# Fitting a minibinder to the charged loops of a thioredoxin

Charged groups and exposed backbone are comfortable in water, so a binder that covers them has to replace the interactions it takes away. That was the problem posed by this site on a Bacteroidota thioredoxin, where loops carrying glutamates and lysines lay beside hydrophobic residues from strands and helices. The structures and binding outcomes described here all came from computation, not experiment.

Target sequence: MSISKDKEDANVTKPEYLTLESFKEKVWNFEENPEEWVYKGETPCVIDFYADWCKPCKMVAPIMDEMAQKYDGKVKIYKIDTDKERELATIFRIRSIPSVLFVPSEGKPSMKTGALPKESYIQIIDNELLKNK

Starting binder, 70 residues: NFNFNSVSEAEQERGVRFGEIARALAERVRRRLRARGLAAEAERLARRLFQYLRRSFRRDPERFFAEYGQ

Backbone model:
Amino acid sequence: MSISKDKEDANVTKPEYLTLESFKEKVWNFEENPEEWVYKGETPCVIDFYADWCKPCKMVAPIMDEMAQKYDGKVKIYKIDTDKERELATIFRIRSIPSVLFVPSEGKPSMKTGALPKESYIQIIDNELLKNK
Amino acid sequence: NFNFNSVSEAEQERGVRFGEIARALAERVRRRLRARGLAAEAERLARRLFQYLRRSFRRDPERFFAEYGQ
Repeated sequence: MSISKDKEDANVTKPEYLTLESFKEKVWNFEENPEEWVYKGETPCVIDFYADWCKPCKMVAPIMDEMAQKYDGKVKIYKIDTDKERELATIFRIRSIPSVLFVPSEGKPSMKTGALPKESYIQIIDNELLKNK
Repeated sequence: NFNFNSVSEAEQERGVRFGEIARALAERVRRRLRARGLAAEAERLARRLFQYLRRSFRRDPERFFAEYGQ
């Protein structure tokens, strides 16, 4: 099983799971900038806040898998397990899941709660994060 | 505590334009350093350039576009 896992990771772009520490490194170091959102990434990103017990989150998970492939190199797709990363859930005031955060390269992020159709995620990414023509 | 107000179309466009310019400049640094055999340095220096450009944009967007964009 371990060999197959390494091979799958090498061939397919997937959402990346964040911890408190990798969130601070890749997205926003709120210890350095507690009063201001300062995004650290070069590309826009999308963050899926979920939990294993959440049935609507299971509808969103395959959509996020598709978005990671579709936007590879253009938009990073992250996931945060709210049961494991309680501090992050508190910081973002997660009151219901799924909640999906849309982060531009510069400017304020936007949160959408509840499971949305795939086409809705594509429209948000294309129109708000990429401004595709 | 996040207050996610609507962002105007103009603000969205400036942020996207910043990102396009800054990524292009950072990628040029990556290419030039890799071509000179400095691949280990390429990513580190490109990231530092990107953050410098971000600080410049946040400080004065009009001047940023005058200097790096059109």

The binder began with an N-terminal loop followed by three helices. In the starting model, its F2 and F4 lay against largely hydrophobic target residues, while its first two helices faced the loops bearing target E42 and E106. Each trial made one mutation in the current lead, initially this starting design, and was compared with that lead.

## Trial 1: A to E at position 66

Changing A to E at position 66 was predicted to impair binding. Binder A66, in the third helix, had no stable contact with the target, and the mutant could not be placed with confidence. The contacts did not explain this loss.

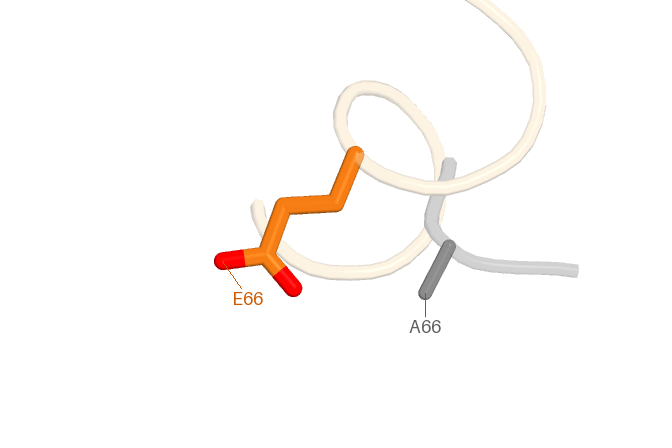
A to E at position 66, with no target residue near enough to draw; close-ups show the old side chain in gray, the new in orange and target residues in blue. Each close-up shows one of several predicted models, with close polar atoms joined by dashes; the text counts only contacts that most of the models share.

## Trial 2: F to Y at position 50

The mutation of F to Y at position 50 ranked lower. From the second helix, binder F50 had rested against target E42. Tyrosine kept the ring and added a hydroxyl, yet gave no reliable complex, suggesting that this spot preferred a wholly nonpolar side chain.

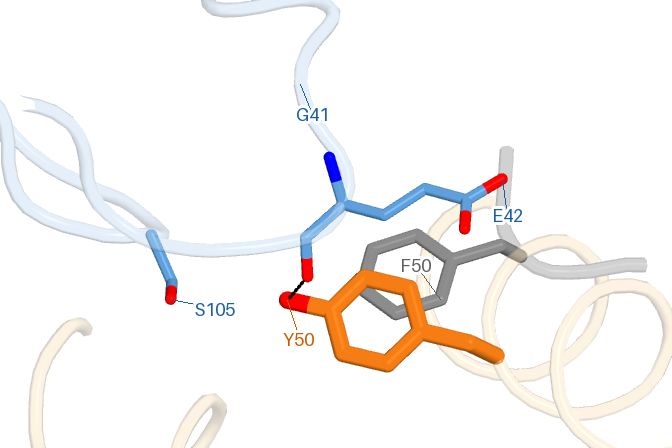
F to Y at position 50, with target G41, E42 and S105.

## Trial 3: R to Y at position 30

With R to Y at position 30, predicted binding weakened. Binder R30, in the first helix, had formed a salt bridge with target E42, and the mutant's placement was uncertain. A neutral tyrosine could not supply that charge pairing, which was the likely cost.

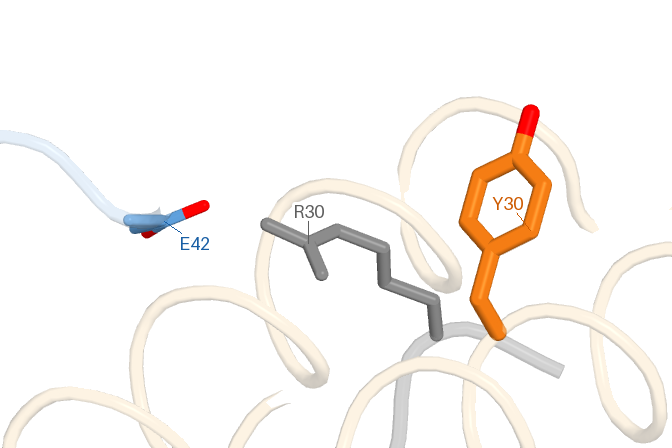
R to Y at position 30, with target E42.

## Trial 4: N to D at position 1

Swapping N to D at position 1 left the ranking about level. The binder's terminal asparagine had touched and hydrogen-bonded to target R93, whereas aspartate found no lasting partner despite its complementary charge. Elsewhere, binder Q12 gained a hydrogen bond to target K131 and binder F2 lost contact with target W37. These shifts may have offset one another, and N1 was kept.

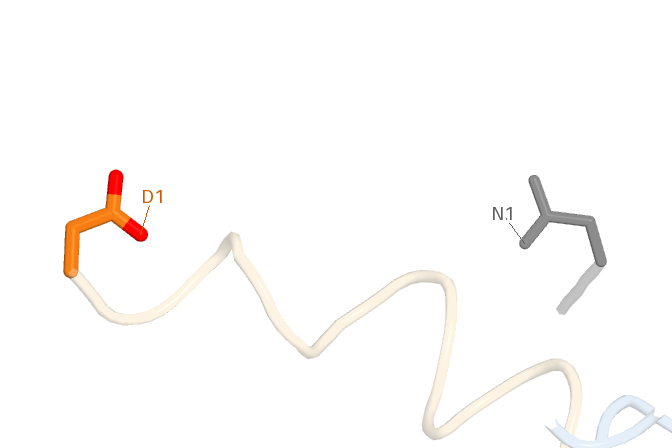
N to D at position 1, with the old binder laid onto the new pose and no target residue close enough to draw.

## Trial 5: F to Q at position 57

The design with F to Q at position 57 ranked lower. Binder F57, in the second helix, had lain against target E106, and with glutamine the binding mode became uncertain. Glutamate has nonpolar carbons beneath its charged tip, and a broad ring probably covered them better than a flexible amide could.

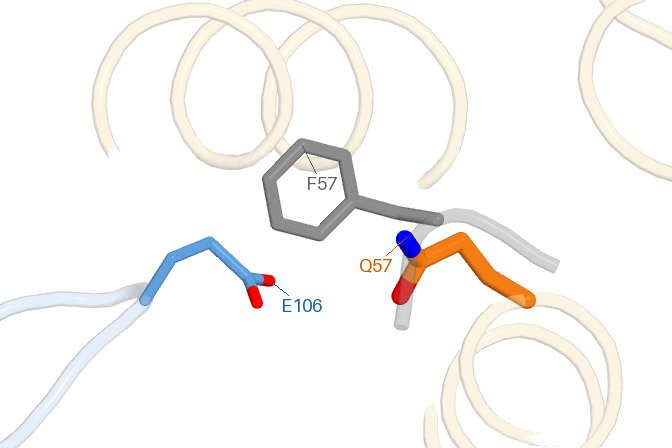
F to Q at position 57, with target E106.

## Trial 6: Q to E at position 51

Mutating Q to E at position 51 impaired predicted binding. Binder Q51, also in the second helix, had hydrogen-bonded to the backbone of target K40. Glutamate gave no dependable pose. It had the same reach, but replaced a hydrogen-bond donor with a negative charge near an acidic loop, perhaps an awkward combination.

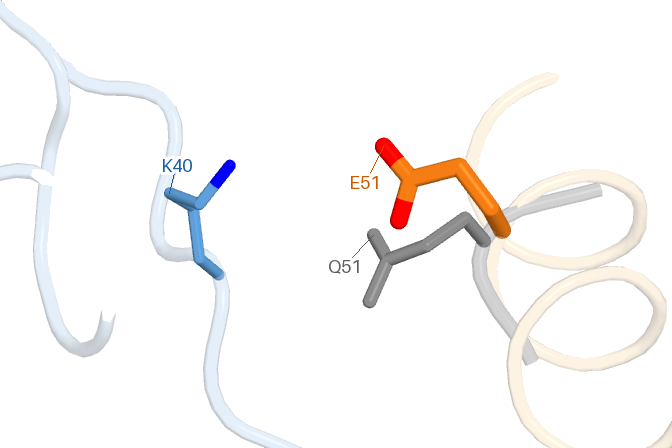
Q to E at position 51, with target K40.

## Trial 7: R to S at position 23

A lower ranking followed R to S at position 23. From the first helix, binder R23 had hydrogen-bonded to the backbone of target E42 and to target S105, linking two loops. Serine was presumably too short to span them, and no convincing complex emerged.

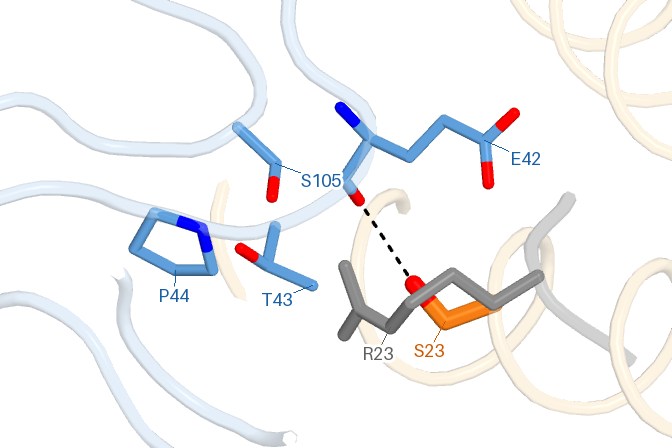
R to S at position 23, with target E42, T43, P44 and S105.

## Trial 8: F to D at position 57

The change of F to D at position 57 was predicted to impair binding. The binder gave up the ring that had covered target E106, and its position became unresolved. Charge repulsion may have contributed, but neutral glutamine had also ranked lower, so lost packing was the simpler shared explanation.

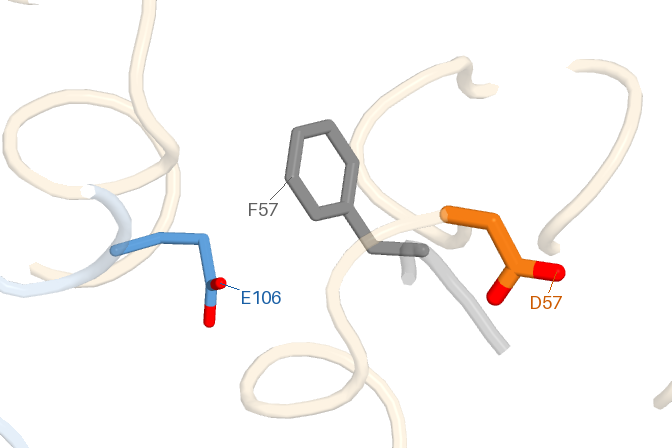
F to D at position 57, with the variant laid onto the earlier design's pose and target E106 drawn.

## Trial 9: E to Q at position 9

Replacing E with Q at position 9 ranked lower. Binder E9, in the first helix, had only grazed target K131, and the mutant had no trustworthy pose. So faint a contact explained little, although the charges may have attracted each other at a distance.

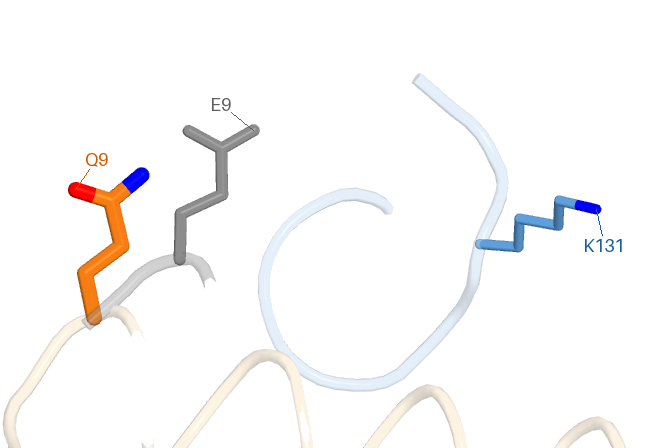
E to Q at position 9, with target K131.

## Trial 10: F to D at position 4

The mutation of F to D at position 4 was predicted to improve binding, and this design became the current lead. In the N-terminal loop, binder F4 had packed against target L101, P109, S110 and M111. Aspartate instead formed a salt bridge with target K108, while binder F2 picked up contact with P109. The loop apparently gained a charge pair while its remaining phenylalanine took over part of the vacated surface.

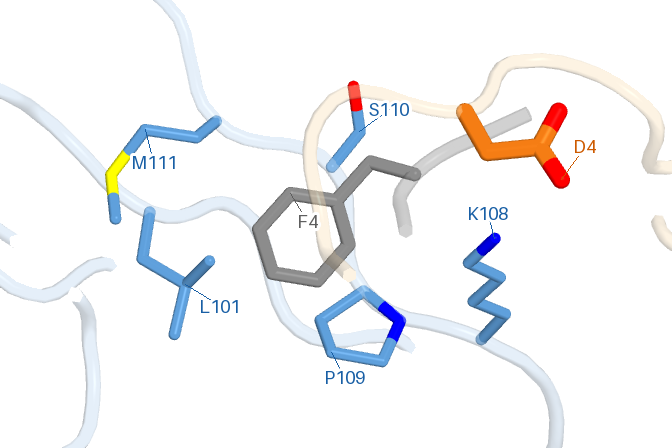
F to D at position 4, with target L101, K108, P109, S110 and M111.

## Trial 11: F to N at position 50

On the new lead, F to N at position 50 ranked far lower. Asparagine removed the binder ring lying against target E42, and the complex could no longer be modelled reliably. Together with the tyrosine result, this pointed to a need for nonpolar bulk here.

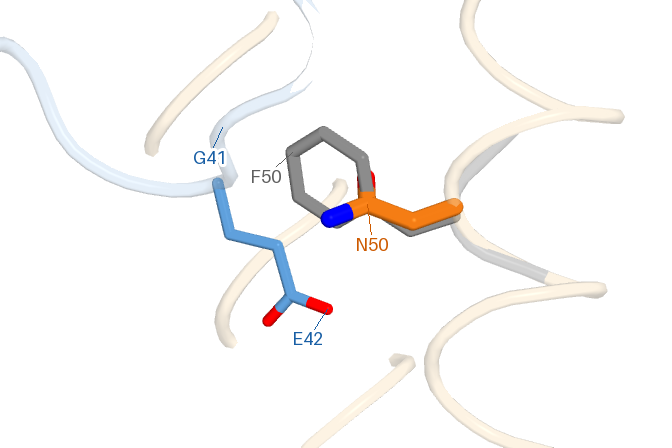
F to N at position 50, with the variant laid onto the earlier design's pose and target G41 and E42 drawn.

## Trial 12: G to S at position 15

Changing G to S at position 15 greatly impaired predicted binding. Binder G15, in the first helix, had just brushed target S105 and E106, and the serine variant found no clear placement. Even a small side chain may have been hard to accommodate as this particular lead sat on the target.

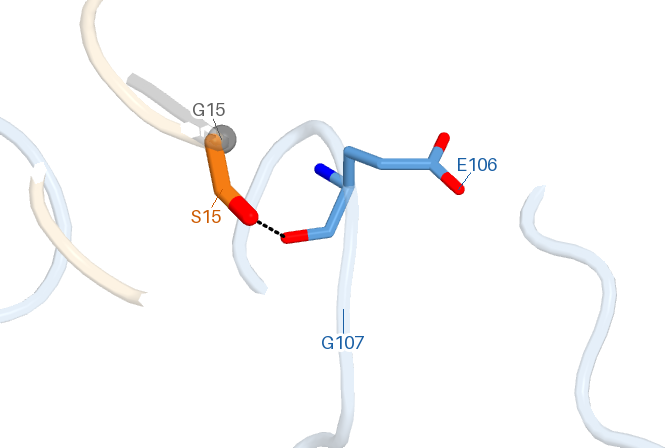
G to S at position 15, with target E106 and G107.

## Trial 13: D to N at position 4

The design with D to N at position 4 ranked lower. Binder D4 had paired with target K108, but asparagine held no steady contact, and binder V7 also lost its packing against that lysine. Because the two side chains are nearly the same shape, the comparison suggested that the charge mattered in this lead.

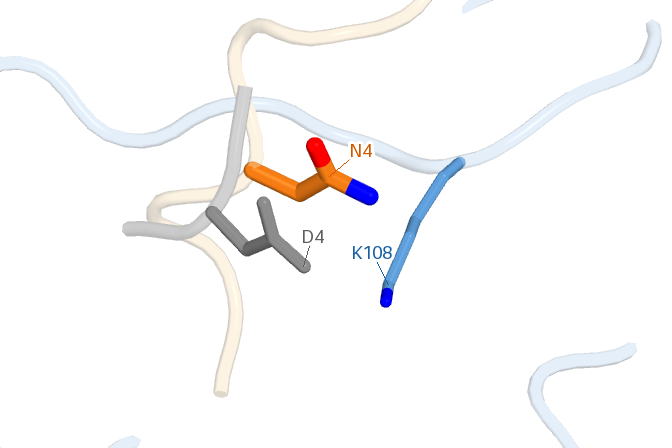
D to N at position 4, with target K108.

## Trial 14: E to Y at position 9

Predicted binding fell sharply with E to Y at position 9. In the current lead, binder E9 formed a full salt bridge with target K131; with tyrosine, the pose was uncertain. Both replacements tried here removed the negative charge and ranked lower, consistent with a useful attraction to the lysine.

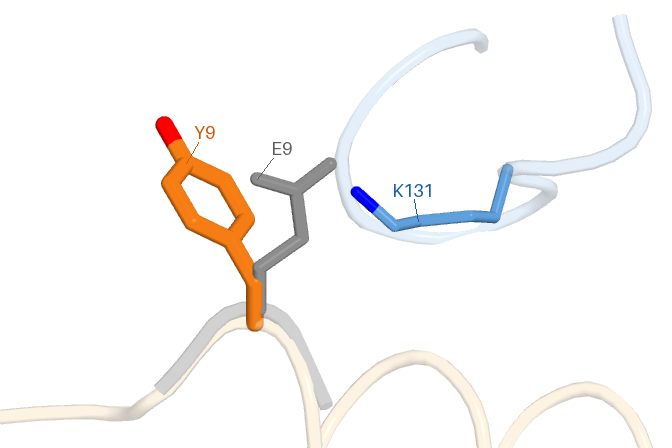
E to Y at position 9, with the variant laid onto the earlier design's pose and target K131 drawn.

## Trial 15: V to L at position 7

The mutation of V to L at position 7 ranked higher and joined D4 in the current lead. At this binder loop position, valine had leaned on target K108, whereas leucine settled against target G107. Glycine leaves its backbone accessible, and leucine's extra reach may have allowed a closer fit there.

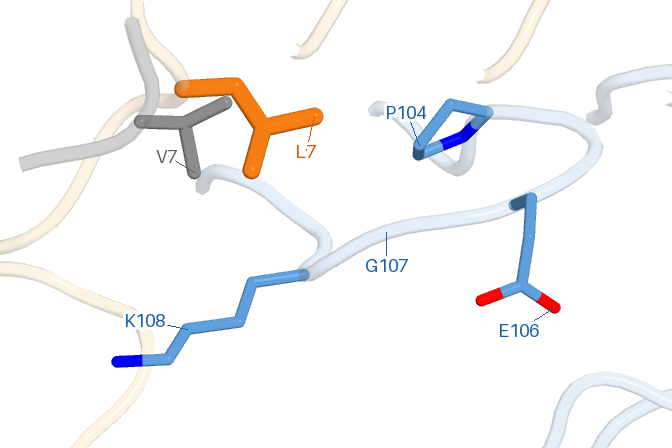
V to L at position 7, with target P104, E106, G107 and K108.

## Trial 16: G to S at position 15

Tried again with L7 present, G to S at position 15 was predicted to improve binding and was carried forward. Where glycine had scarcely met the target, binder S15 hydrogen-bonded to the backbone of target S105 and E106 and packed against E106. Binder L7 gained contact with target P104, and binder R54 with target Y39 and E106, although binder R23 lost its hydrogen bond to S105.

The same mutation had ranked far lower in trial 12, and the two backgrounds differed only at position 7. Leucine may have seated the binder so that the serine hydroxyl could meet the target backbone.

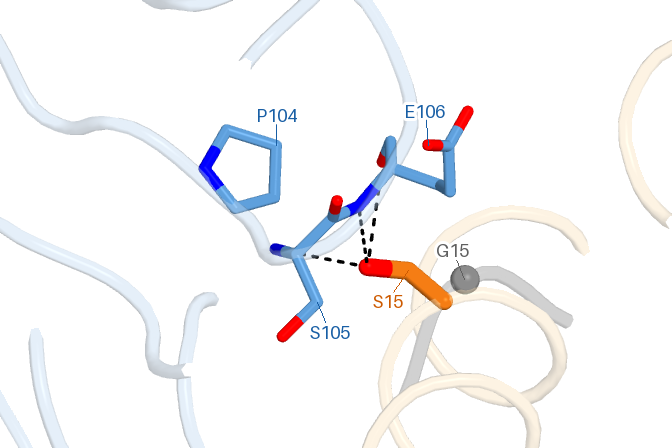
G to S at position 15, with target P104, S105 and E106.

## Trial 17: Q to D at position 51

Exchanging Q for D at position 51 left predicted binding essentially unchanged, and Q51 stayed. The binder's hydrogen bond to the backbone of target K40 disappeared with nothing in its place, so it seemed dispensable in this lead. Glutamate's earlier penalty could have reflected its longer reach or the different background.

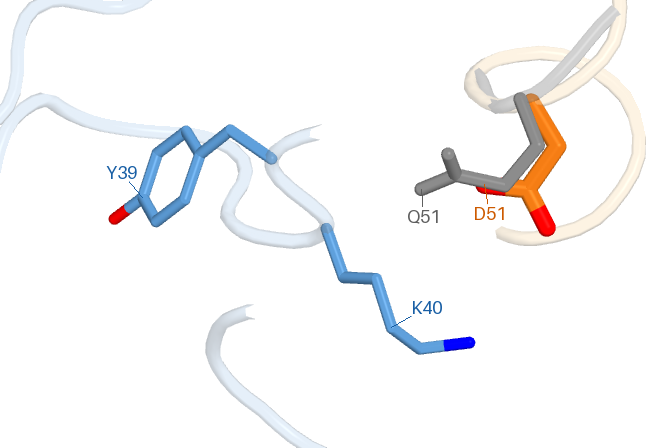
Q to D at position 51, with target Y39 and K40.

## Trial 18: R to S at position 47

With R to S at position 47, the design ranked far lower. Binder R47, in the second helix, had made only marginal contact with target E42, yet the mutant had no reliable pose. That contact alone did not explain the drop. The arginine may have offset repulsion between target E42 and nearby binder E43.

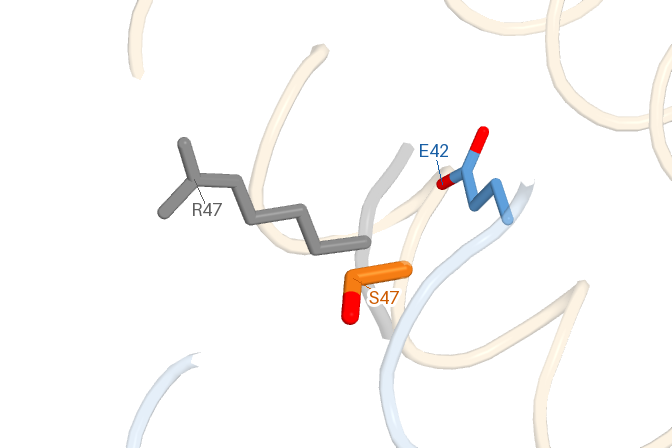
R to S at position 47, with target E42.

## The resulting design and what the target asks for

The best design came from trial 16 and carried F to D at position 4, V to L at position 7 and G to S at position 15. It ranked far higher than the start, with a confidently predicted interface.

Final binder: NFNDNSLSEAEQERSVRFGEIARALAERVRRRLRARGLAAEAERLARRLFQYLRRSFRRDPERFFAEYGQ

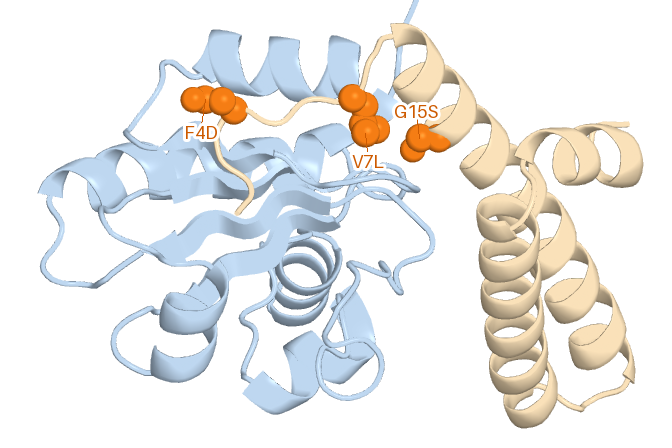
The whole final complex, with the target in pale blue, the binder in pale orange and side chains that differ from the start as orange spheres.

The predictions favored surrounding the target's glutamates with both positive charge and nonpolar surface. Around target E42, that meant arginines at binder positions 23, 30 and 47 and phenylalanine at 50. Against target E106, it meant phenylalanine at 57. Binder F18, R54 and R58 also met E106, with R54 bonding to loop backbone and R58 pairing with target E36, though these positions were never varied.

Nearer the N-terminus, the predictions favored leucine at 7, against target P104 and G107, and serine at 15 to hydrogen-bond with the backbone of target S105 and E106, but serine helped only with that leucine present. Acidic residues were preferred at 4 and 9, although their salt bridges to target K108 and K131 were not among the final model's steady contacts. Untested binder F2 covered target W37, F92 and P109, while binder Q12 and V16 met the target around K131.

The changes to avoid, by these predictions, were polar replacements for F50 or F57, loss of the arginines at 23, 30 or 47, neutral residues at 4 or 9, and glutamate at 51 or 66. Positions 1 and 51 each tolerated aspartate despite losing a hydrogen bond, so a visible contact was an imperfect guide to which side chains mattered.